# Sequence changes in a nanobody against a Paraburkholderia DUF4440 domain-containing protein

The target is a DUF4440 domain-containing protein from Paraburkholderia; the binder is a nanobody. Residues are numbered sequentially along each chain shown.

Target sequence: MANANTDFQQFFKDREAAGQSFVNGNAGPVTRLIATRVPVTFFGPTGTVEQQAGAIAEVFRKQAAPFRRGDSELETLQVHVDSTSAYWVGIQKARVTIGNLATPMDMNLRVTELFRLEDGAWKLVHRHADPLGPRT

Starting nanobody, the first reference: DVQLVESGGGLVQPGGSLRLSCAASGDIFKINVRGWYRQAPGKQRELVATIFYNGQLKYADSVKGRFTISRDNAKNTVYLQMNSLRPEDTAVYYCNALDLWSKEGLKDYWGQGTLVTVSS

This is the structural model for those sequences.
């Protein structure tokens, strides 16, 4: 049986791939990672709070839709994995074309995510994101 | 909600300069991109310049080197300095603001426009 750390490493690859899908307009992969058992909490980049999986999924779907093309990657600053819980802290880096803007822009977020093992599967239970400040 | 008010348009001779201003009020903390668009009669609205929350700047090729976008965060105001104006710059100029992370998806806000006429 794979240990929790090994299973989490594969889950986190899927989480990173979900972010790549998101910046290309597809929220499906990230919404499938959201925990369905309470509590689940998401803090959006502009100060919003969502506490229900369905509401979180709908917000992600609406936020992904304007993305025309993008590349995303995660820069890990901290990660820790226990048997039934984990956290990741890092920078979600993206270069994206969005809405009517014709040229790509950098869209980087400071992110803290918490994960819980539910019925043998890792799930995203908390996300806190806000904009990374000026690079220059 | 967010309100945008443009000012500074007018009539100017070719080679002249104008500075447009766009003051923002309301829920301005959610605004991440500010920009200028223009629309000449019978044409589609086109991007002129944008300034992103992280300081990135973008310009239309037709205005590079002549126009400069800037901001004054204390006044919640974005400017467009337009130098070396040409007759083809004649248009209604609109300021624009984007909320990239709205729960409803991307939301944009528009001012009512200010006319710039470049004529001999």
């Amino acid at each position: 049986m794979a240990n929790a750390n090994t299973d989490f490493q594969q889950f986190f690859k899927d989480r990173e791939a979900a972010g790549q899908s998101f910046v290309n307009g597809n929220a499906g992969p990230v919404t499938r990672l959201i925990a369905t058992r309470v509590p689940v909490t998401f803090f959006g980049p502009t100060g919003t709070v969502e506490q229900q999986a369905g509401a979180i999924a709908e917000v992600f779907r609406k936020q992904a839709a304007p993305f025309r093309r993008g590349d995303s990657e995660l820069e890990t600053l901290q990660v820790h994995v226990d048997s039934t819980s984990a956290y990741w802290v890092g920078i979600q880096k993206a270069r994206v074309t969005i809405g009517n803007l014709a040229t790509p822009m950098d869209m980087n977020l400071r992110v803290t995510e918490l994960f819980r093992l539910e019925d043998g599967a890792w799930k995203l239970v908390h996300r806190h994101a806000d904009p990374l400040g000026p690079r220059t | 909600d967010v309100q945008l008010v443009e000012s500074g348009g007018g009539l100017v001779q070719p080679g002249g300069s104008l500075r447009l201003s766009c003051a923002a009020s309301g829920d301005i903390f959610k605004i991440n991109v500010r920009g200028w668009y223009r629309q000449a009669p019978g044409k589609q609205r086109e991007l002129v310049a944008t300034i992103f929350y992280n300081g990135q700047l973008k310009y239309a090729d037709s205005v590079k080197g002549r126009f400069t976008i800037s901001r004054d965060n204390a006044k919640n105001t974005v400017y467009l300095q337009m130098n070396s104006l040409r007759p083809e710059d004649t248009a209604v100029y609109y300021c624009n603001a984007l909320d990239l992370w709205s729960k409803e998806g991307l939301k944009d806000y528009w001012g009512q426009g200010t006319l710039v006429t470049v004529s001999s």

Every structure here is a computed model, and every outcome is a predicted change in binding, not one measured in an experiment.

## 1. Trial 1: Leu98Ile, Asp99Asn, Gly105Asp

Three mutations in CDR3 are made together in the starting design: Leu98Ile, Asp99Asn and Gly105Asp. The triple variant is far inferior by the score, and the reference is unchanged. In the reference, binder Leu98 packs against target Leu101, while Asp99 and Gly105 only graze the target, near Thr46 and near Lys62 and Gln63 respectively. The variant has no reliably modelled placement on the target, so its contacts cannot explain the result, and the three mutations cannot be separated.

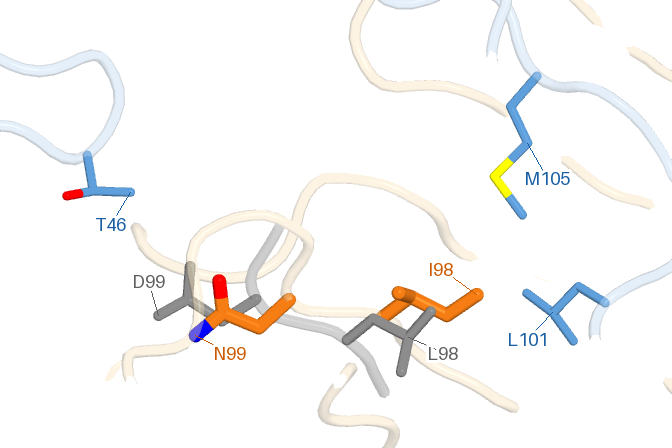
Close-up of Leu98Ile and Asp99Asn, with the old side chains in gray, the new ones in orange and target residues Thr46, Leu101 and Met105 in blue. Dashes in these pictures mark polar contacts in a single prediction; some don't hold up in repeat predictions, and the text doesn't count them.

## 2. Trial 2: Asn54Thr, Gly105Ala, Leu106Pro

This trial combines Asn54Thr in CDR2 with Gly105Ala and Leu106Pro in CDR3. Binding is predicted to be strongly impaired, and the starting design remains the reference. There, the Asn54 side chain hydrogen-bonds to the backbone of target Asp106, and Leu106 packs on Pro66 and Ile98. The model gives the variant no dependable pose. One possible factor is proline's rigidity, which may disturb the shape of the CDR3 loop, but the trial does not isolate it.

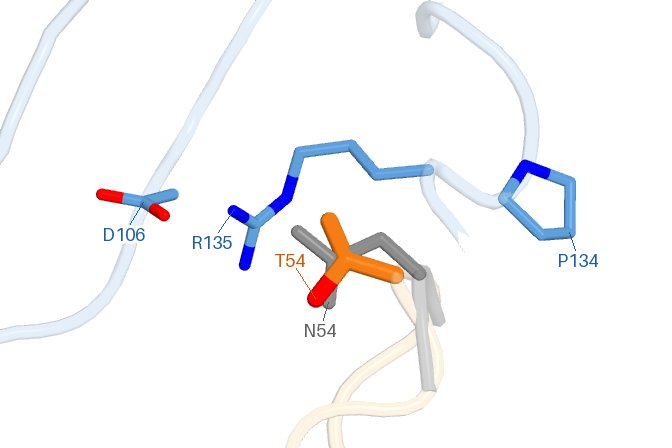
Close-up of Asn54Thr, the variant laid onto the earlier design's pose, with target residues Asp106, Pro134 and Arg135.

## 3. Trial 3: Ser102Ala, Glu104Arg

Two neighbouring CDR3 positions change, through Ser102Ala and Glu104Arg. By the score the pair is far inferior to the reference, which stays in place. Glu104 of the binder forms a salt bridge with target Lys62; Ser102 makes only slight contact with Gln63. No trustworthy pose is available for the variant, but arginine would bring positive charge towards a lysine, which probably contributes to the loss.

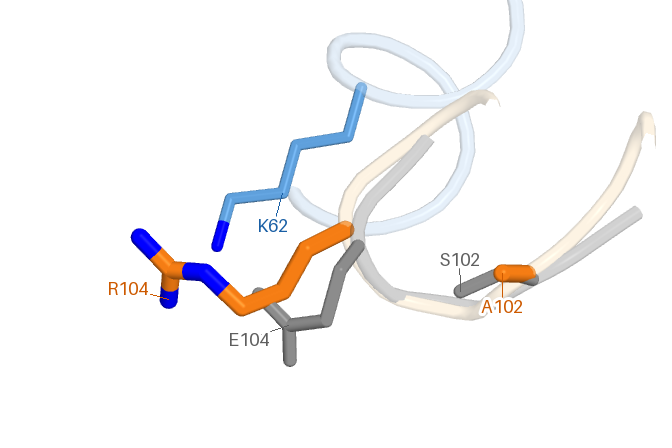
Close-up of Glu104Arg and Ser102Ala, the variant laid onto the earlier design's pose, with target residue Lys62.

## 4. Trial 4: Phe52Leu, Gln56Leu, Lys58Glu

Three CDR2 mutations are tested at once: Phe52Leu, Gln56Leu and Lys58Glu. The variant is predicted to impair binding by a wide margin, so the reference does not move. In it, Phe52 packs on target Met105, Gln56 packs on Met105 and Asp106 and hydrogen-bonds to the backbone of Asp106, and Lys58 packs on Thr103 but lies near the like-charged Arg95. The variant's placement is uncertain. Leucine cannot make the hydrogen bond of Gln56, which may be part of the cost.

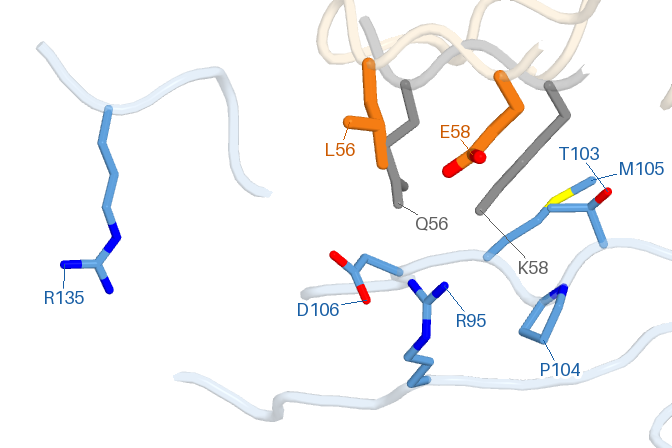
Close-up of Gln56Leu and Lys58Glu, with target residues Arg95, Thr103, Pro104, Met105, Asp106 and Arg135.

## 5. Trial 5: Phe52Tyr, Lys58Ala, Lys103Arg

The mutations are Phe52Tyr and Lys58Ala in CDR2 and Lys103Arg in CDR3. Together they are predicted to improve binding, and the triple variant becomes the reference. Tyr52 still packs on Met105, adds Leu101 and hydrogen-bonds to the backbone of Thr103. Ala58 keeps the packing on Thr103 without a positive charge near Arg95. Arg103 retains the salt bridge with target Glu50 and the packing on Thr48 and Val59. Elsewhere, Gln56 gains a hydrogen bond to the backbone of Pro104, while Leu106 loses Ile98. Relief of charge repulsion at position 58 is a plausible contributor, though the three effects are not separated.

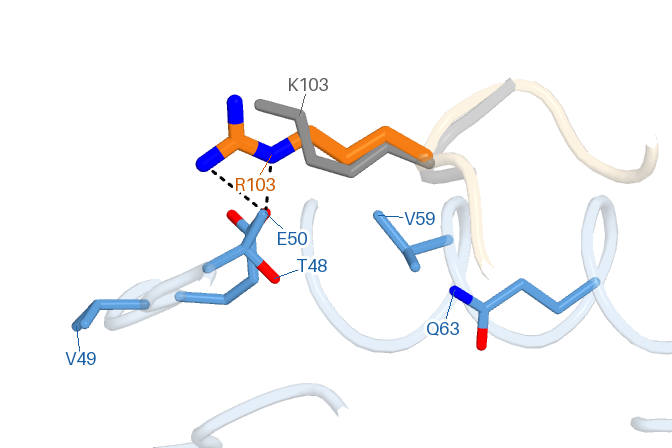
Close-up of Lys103Arg, with target residues Thr48, Val49, Glu50, Val59 and Gln63.

## 6. Trial 6: Phe29Ser, Trp101Asn, Arg103Trp

Phe29Ser in CDR1 is combined with Trp101Asn and Arg103Trp in CDR3. The result is far inferior by the score, and the design from trial 5 remains the reference. Its Trp101 packs on target Pro45, Thr46, Met107 and Leu109, and the backbone of Trp101 hydrogen-bonds to Gln63; Arg103 pairs with Glu50. Phe29 only brushes Thr46. Although the variant's pose is not reliable, asparagine is too small and polar to replace the tryptophan's broad packing, and tryptophan cannot form the salt bridge of Arg103. Either loss could matter.

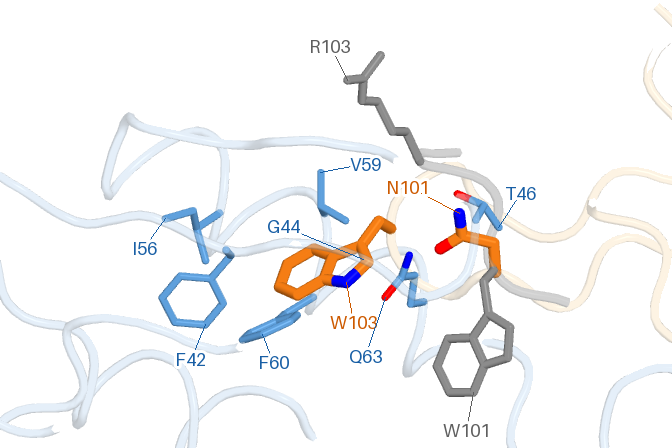
Close-up of Arg103Trp and Trp101Asn, the variant laid onto the earlier design's pose, with target residues Phe42, Gly44, Thr46, Ile56, Val59, Phe60 and Gln63.

## 7. Trial 7: Asn54Asp, Leu106Ile

Asn54Asp in CDR2 is paired with Leu106Ile in CDR3. This pair is predicted to impair binding severely, and the reference stands. Asn54 hydrogen-bonds to the backbone of target Asp106; Asp54 loses that bond and has only a marginal contact with Arg135. Ile106, by contrast, keeps Pro66 and adds Ile98. The contacts therefore point towards position 54, where a negative charge near Asp106 is probably unfavourable, but the pair was not split.

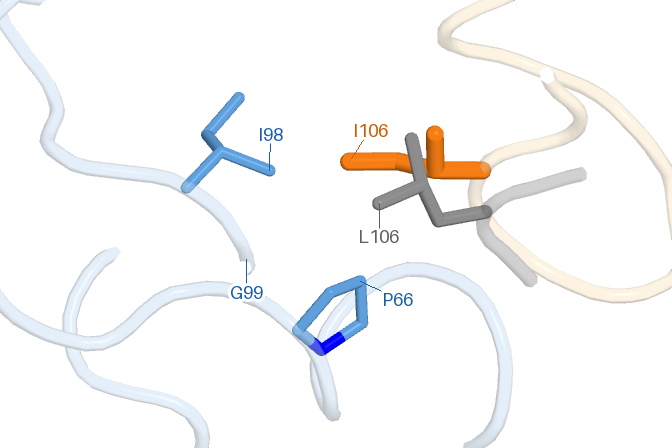
Close-up of Leu106Ile, with target residues Pro66, Ile98 and Gly99.

## 8. Trial 8: Tyr52Phe, Glu104Asp

Here Tyr52Phe in CDR2 accompanies Glu104Asp in CDR3. The variant is neither superior nor inferior by the score in any clear way, and the reference is retained. Phe52 keeps its packing on Leu101 and Met105 but loses the hydrogen bond to the backbone of Thr103. Asp104 preserves the salt bridge with target Lys62, and Leu106 regains Ile98. Aromatic packing at 52 and negative charge at 104 both survive, which may be why so little changes.

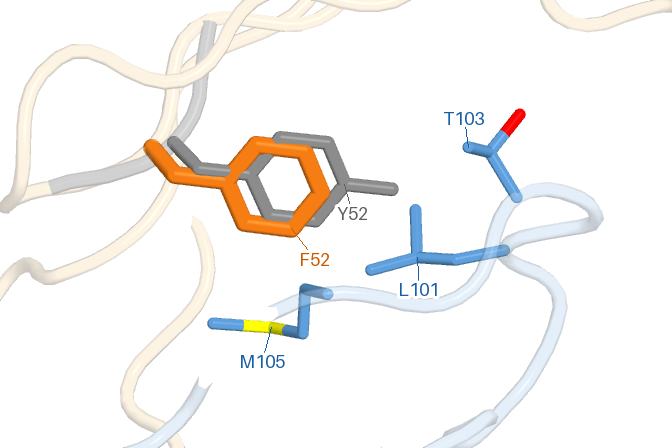
Close-up of Tyr52Phe, with target residues Leu101, Thr103 and Met105.

## 9. Trial 9: Val33Ile, Leu98Lys

The mutations are Val33Ile in CDR1 and Leu98Lys in CDR3. The pair is predicted to improve binding and becomes the reference. Val33 scarcely meets Leu101, whereas the larger Ile33 packs on both Leu101 and Met105, a likely source of benefit. Lys98 still packs on Leu101, as the leucine did. Nearby, Gln56 now packs on Asp106, Arg103 hydrogen-bonds to the backbone of Val49, and Leu100 exchanges Met105 for Phe67. The share owed to each mutation is unknown.

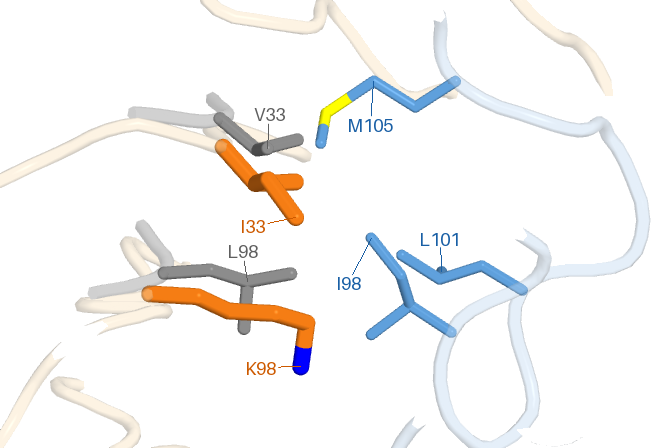
Close-up of Val33Ile and Leu98Lys, with target residues Ile98, Leu101 and Met105.

## 10. Trial 10: Ala58Glu, Arg103Lys

Ala58Glu in CDR2 is tested with Arg103Lys in CDR3. By the score the variant is inferior, and the design from trial 9 is kept. Glu58 gains contacts, packing on Ala102 and Thr103 and hydrogen-bonding to the backbone of both. Lys103 keeps the salt bridge with target Glu50 but not the hydrogen bond to the backbone of Val49. Ile33 loses Met105, Gln56 loses Asp106 and Lys98 loses Leu101. The new contacts at 58 apparently do not repay these losses.

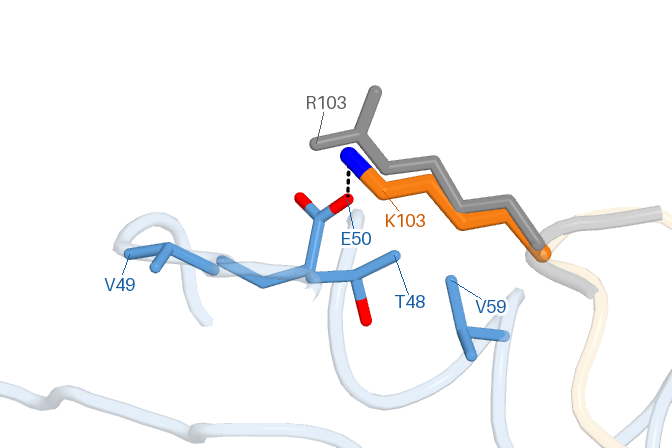
Close-up of Arg103Lys, with target residues Thr48, Val49, Glu50 and Val59.

## 11. Trial 11: Tyr53Phe, Gly105Tyr

Tyr53Phe in CDR2 and Gly105Tyr in CDR3 are introduced together. Binding is predicted to be greatly impaired, leaving the reference as it was. Tyr53 packs on target Met105 and hydrogen-bonds to the backbone of Asn108, while Gly105 lies lightly against Lys62 and Gln63. The variant's pose is not dependable. Phenylalanine lacks the hydroxyl needed for that bond, and tyrosine is far bulkier than glycine; either may contribute.

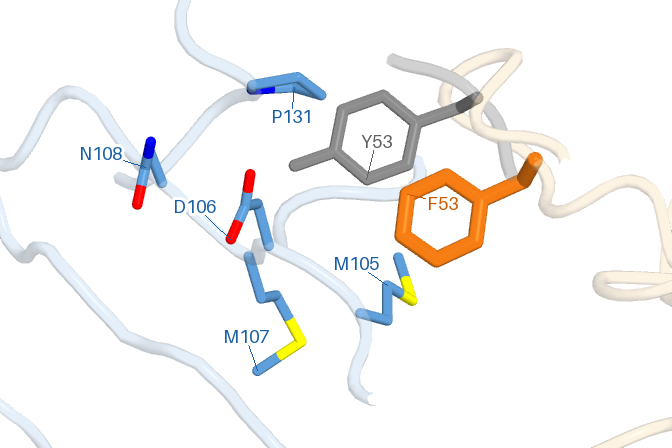
Close-up of Tyr53Phe, with target residues Met105, Asp106, Met107, Asn108 and Pro131.

## 12. Trial 12: Tyr52Phe, Leu100Tyr, Leu106Phe

Tyr52Phe in CDR2 joins Leu100Tyr and Leu106Phe in CDR3. The triple variant is far inferior by the score, and the reference holds. Tyr100 keeps Phe67 and Ile98 and adds Met107, but Phe106 loses Ile98, and Phe52 loses Leu101 and the hydrogen bond to Thr103. Ile33 also loses Leu101, Tyr53 loses Met105, and Asn54 loses its bond to Asp106. Tyr52Phe is nearly neutral alongside Glu104Asp in trial 8, so the bulkier CDR3 side chains are the likelier problem, perhaps through crowding.

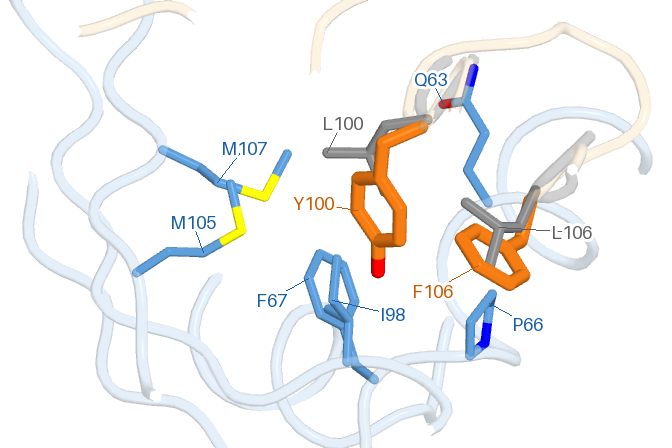
Close-up of Leu100Tyr and Leu106Phe, with target residues Gln63, Pro66, Phe67, Ile98, Met105 and Met107.

## 13. Trial 13: Arg103Asp, Glu104Met, Gly105Asp

Three consecutive CDR3 residues change: Arg103Asp, Glu104Met and Gly105Asp. A large impairment of binding is predicted, and the reference is not replaced. Arg103 and Glu104 form salt bridges with target Glu50 and Lys62; both disappear, leaving Asp103 and Met104 with only faint contacts. The backbone hydrogen bond from Ser102 to Gln63 is lost too. Removing two charge pairs is a reasonable explanation, while the part played by Asp105 is unclear.

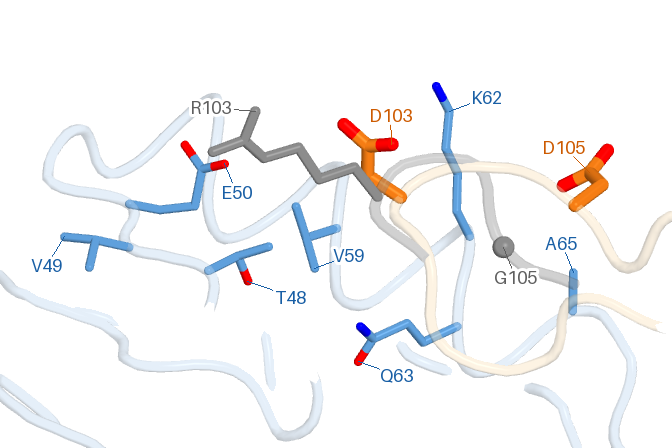
Close-up of Arg103Asp and Gly105Asp, with target residues Thr48, Val49, Glu50, Val59, Lys62, Gln63 and Ala65.

## 14. Trial 14: Ala58Leu, Glu104Tyr

This trial pairs Ala58Leu in CDR2 with Glu104Tyr in CDR3. The variant is inferior by the score and is not carried forward. Leu58 packs on Thr103 as alanine does, and also on Leu101. Tyr104, however, loses the salt bridge with target Lys62 and hardly meets that residue. Arg103 gives up its bond to Val49 and its packing on Glu50, and Leu106 loses Ile98. The lost charge pair probably outweighs the extra packing.

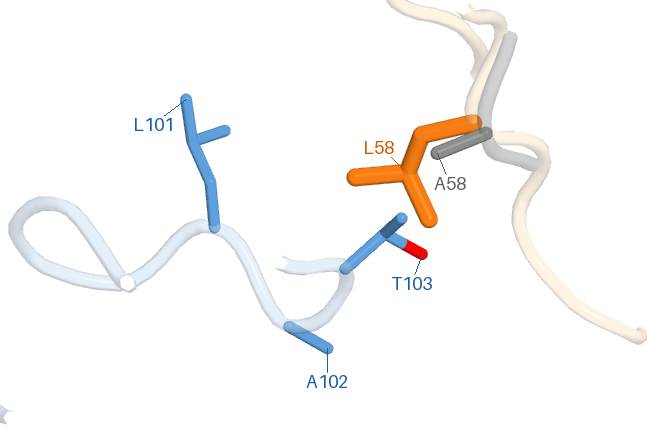
Close-up of Ala58Leu, with target residues Leu101, Ala102 and Thr103.

## 15. Trial 15: Tyr53Phe, Gln56Asp

Both mutations, Tyr53Phe and Gln56Asp, are in CDR2. The pair is predicted to impair binding, so the reference from trial 9 stays. Phe53 has no lasting contact with the target, whereas Tyr53 packs on Met105 and bonds to Asn108. Gln56 hydrogen-bonds to the backbone of Pro104 and Asp106; Asp56 instead sits close to Asp106, where like charges probably repel. Asn54 also loses its bond to Asp106. Trp101 gains Phe22, Gln63 and Phe67 but loses Pro131.

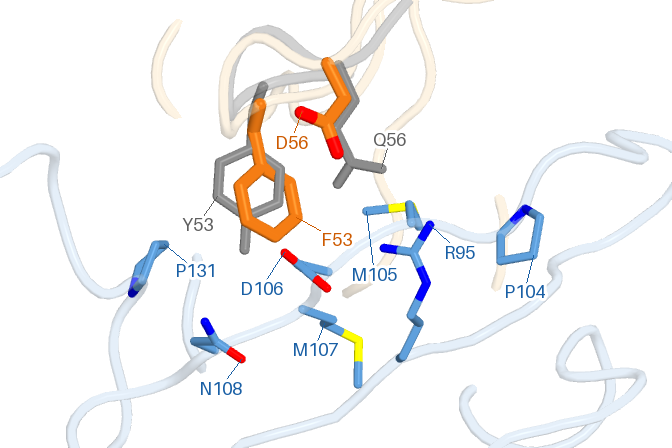
Close-up of Tyr53Phe and Gln56Asp, with target residues Arg95, Pro104, Met105, Asp106, Met107, Asn108 and Pro131.

## Overall best design

The best design is the one from trial 9. It carries Val33Ile, Phe52Tyr, Lys58Ala, Leu98Lys and Lys103Arg, and is far superior to the starting design by the score.

Best design: DVQLVESGGGLVQPGGSLRLSCAASGDIFKINIRGWYRQAPGKQRELVATIYYNGQLAYADSVKGRFTISRDNAKNTVYLQMNSLRPEDTAVYYCNAKDLWSREGLKDYWGQGTLVTVSS

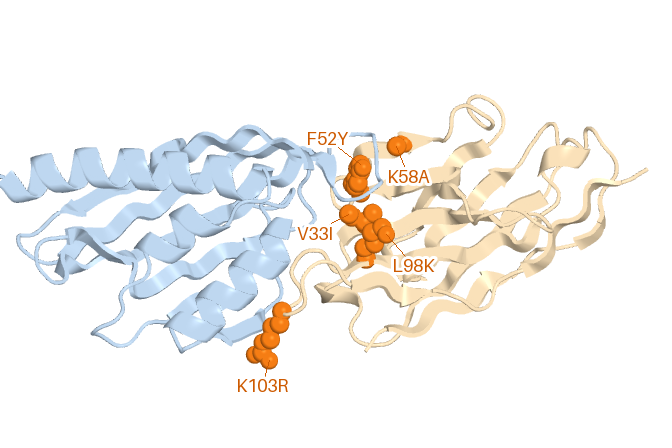
The whole complex, with the target in pale blue, the binder in pale orange and the side chains that differ from the start as orange spheres.

## What this target wants from a binder

The predictions favor charge matching at the CDR3 tip: a basic residue at 103, preferably arginine, facing target Glu50, and an acid at 104 facing Lys62. Aspartate serves about as well as glutamate at 104, whereas the variants that lose either charge all fare worse, though always in combination.

In CDR2, the models favor an aromatic residue at 52, Tyr53, Asn54 and Gln56 along target residues 103 to 108, and a small, uncharged residue at 58. Acids at 54 or 56, near Asp106, appear only in inferior variants. Trp101 fills a broad, mostly hydrophobic surface, and Ile33 and Lys98 pack on Leu101.

Gly105 is best left alone: alanine, aspartate and tyrosine there all occur in far inferior variants. Leu100 and Leu106 are also safest unchanged. Because every trial combines mutations, these remain preferences of the predictions, not proven single-residue effects.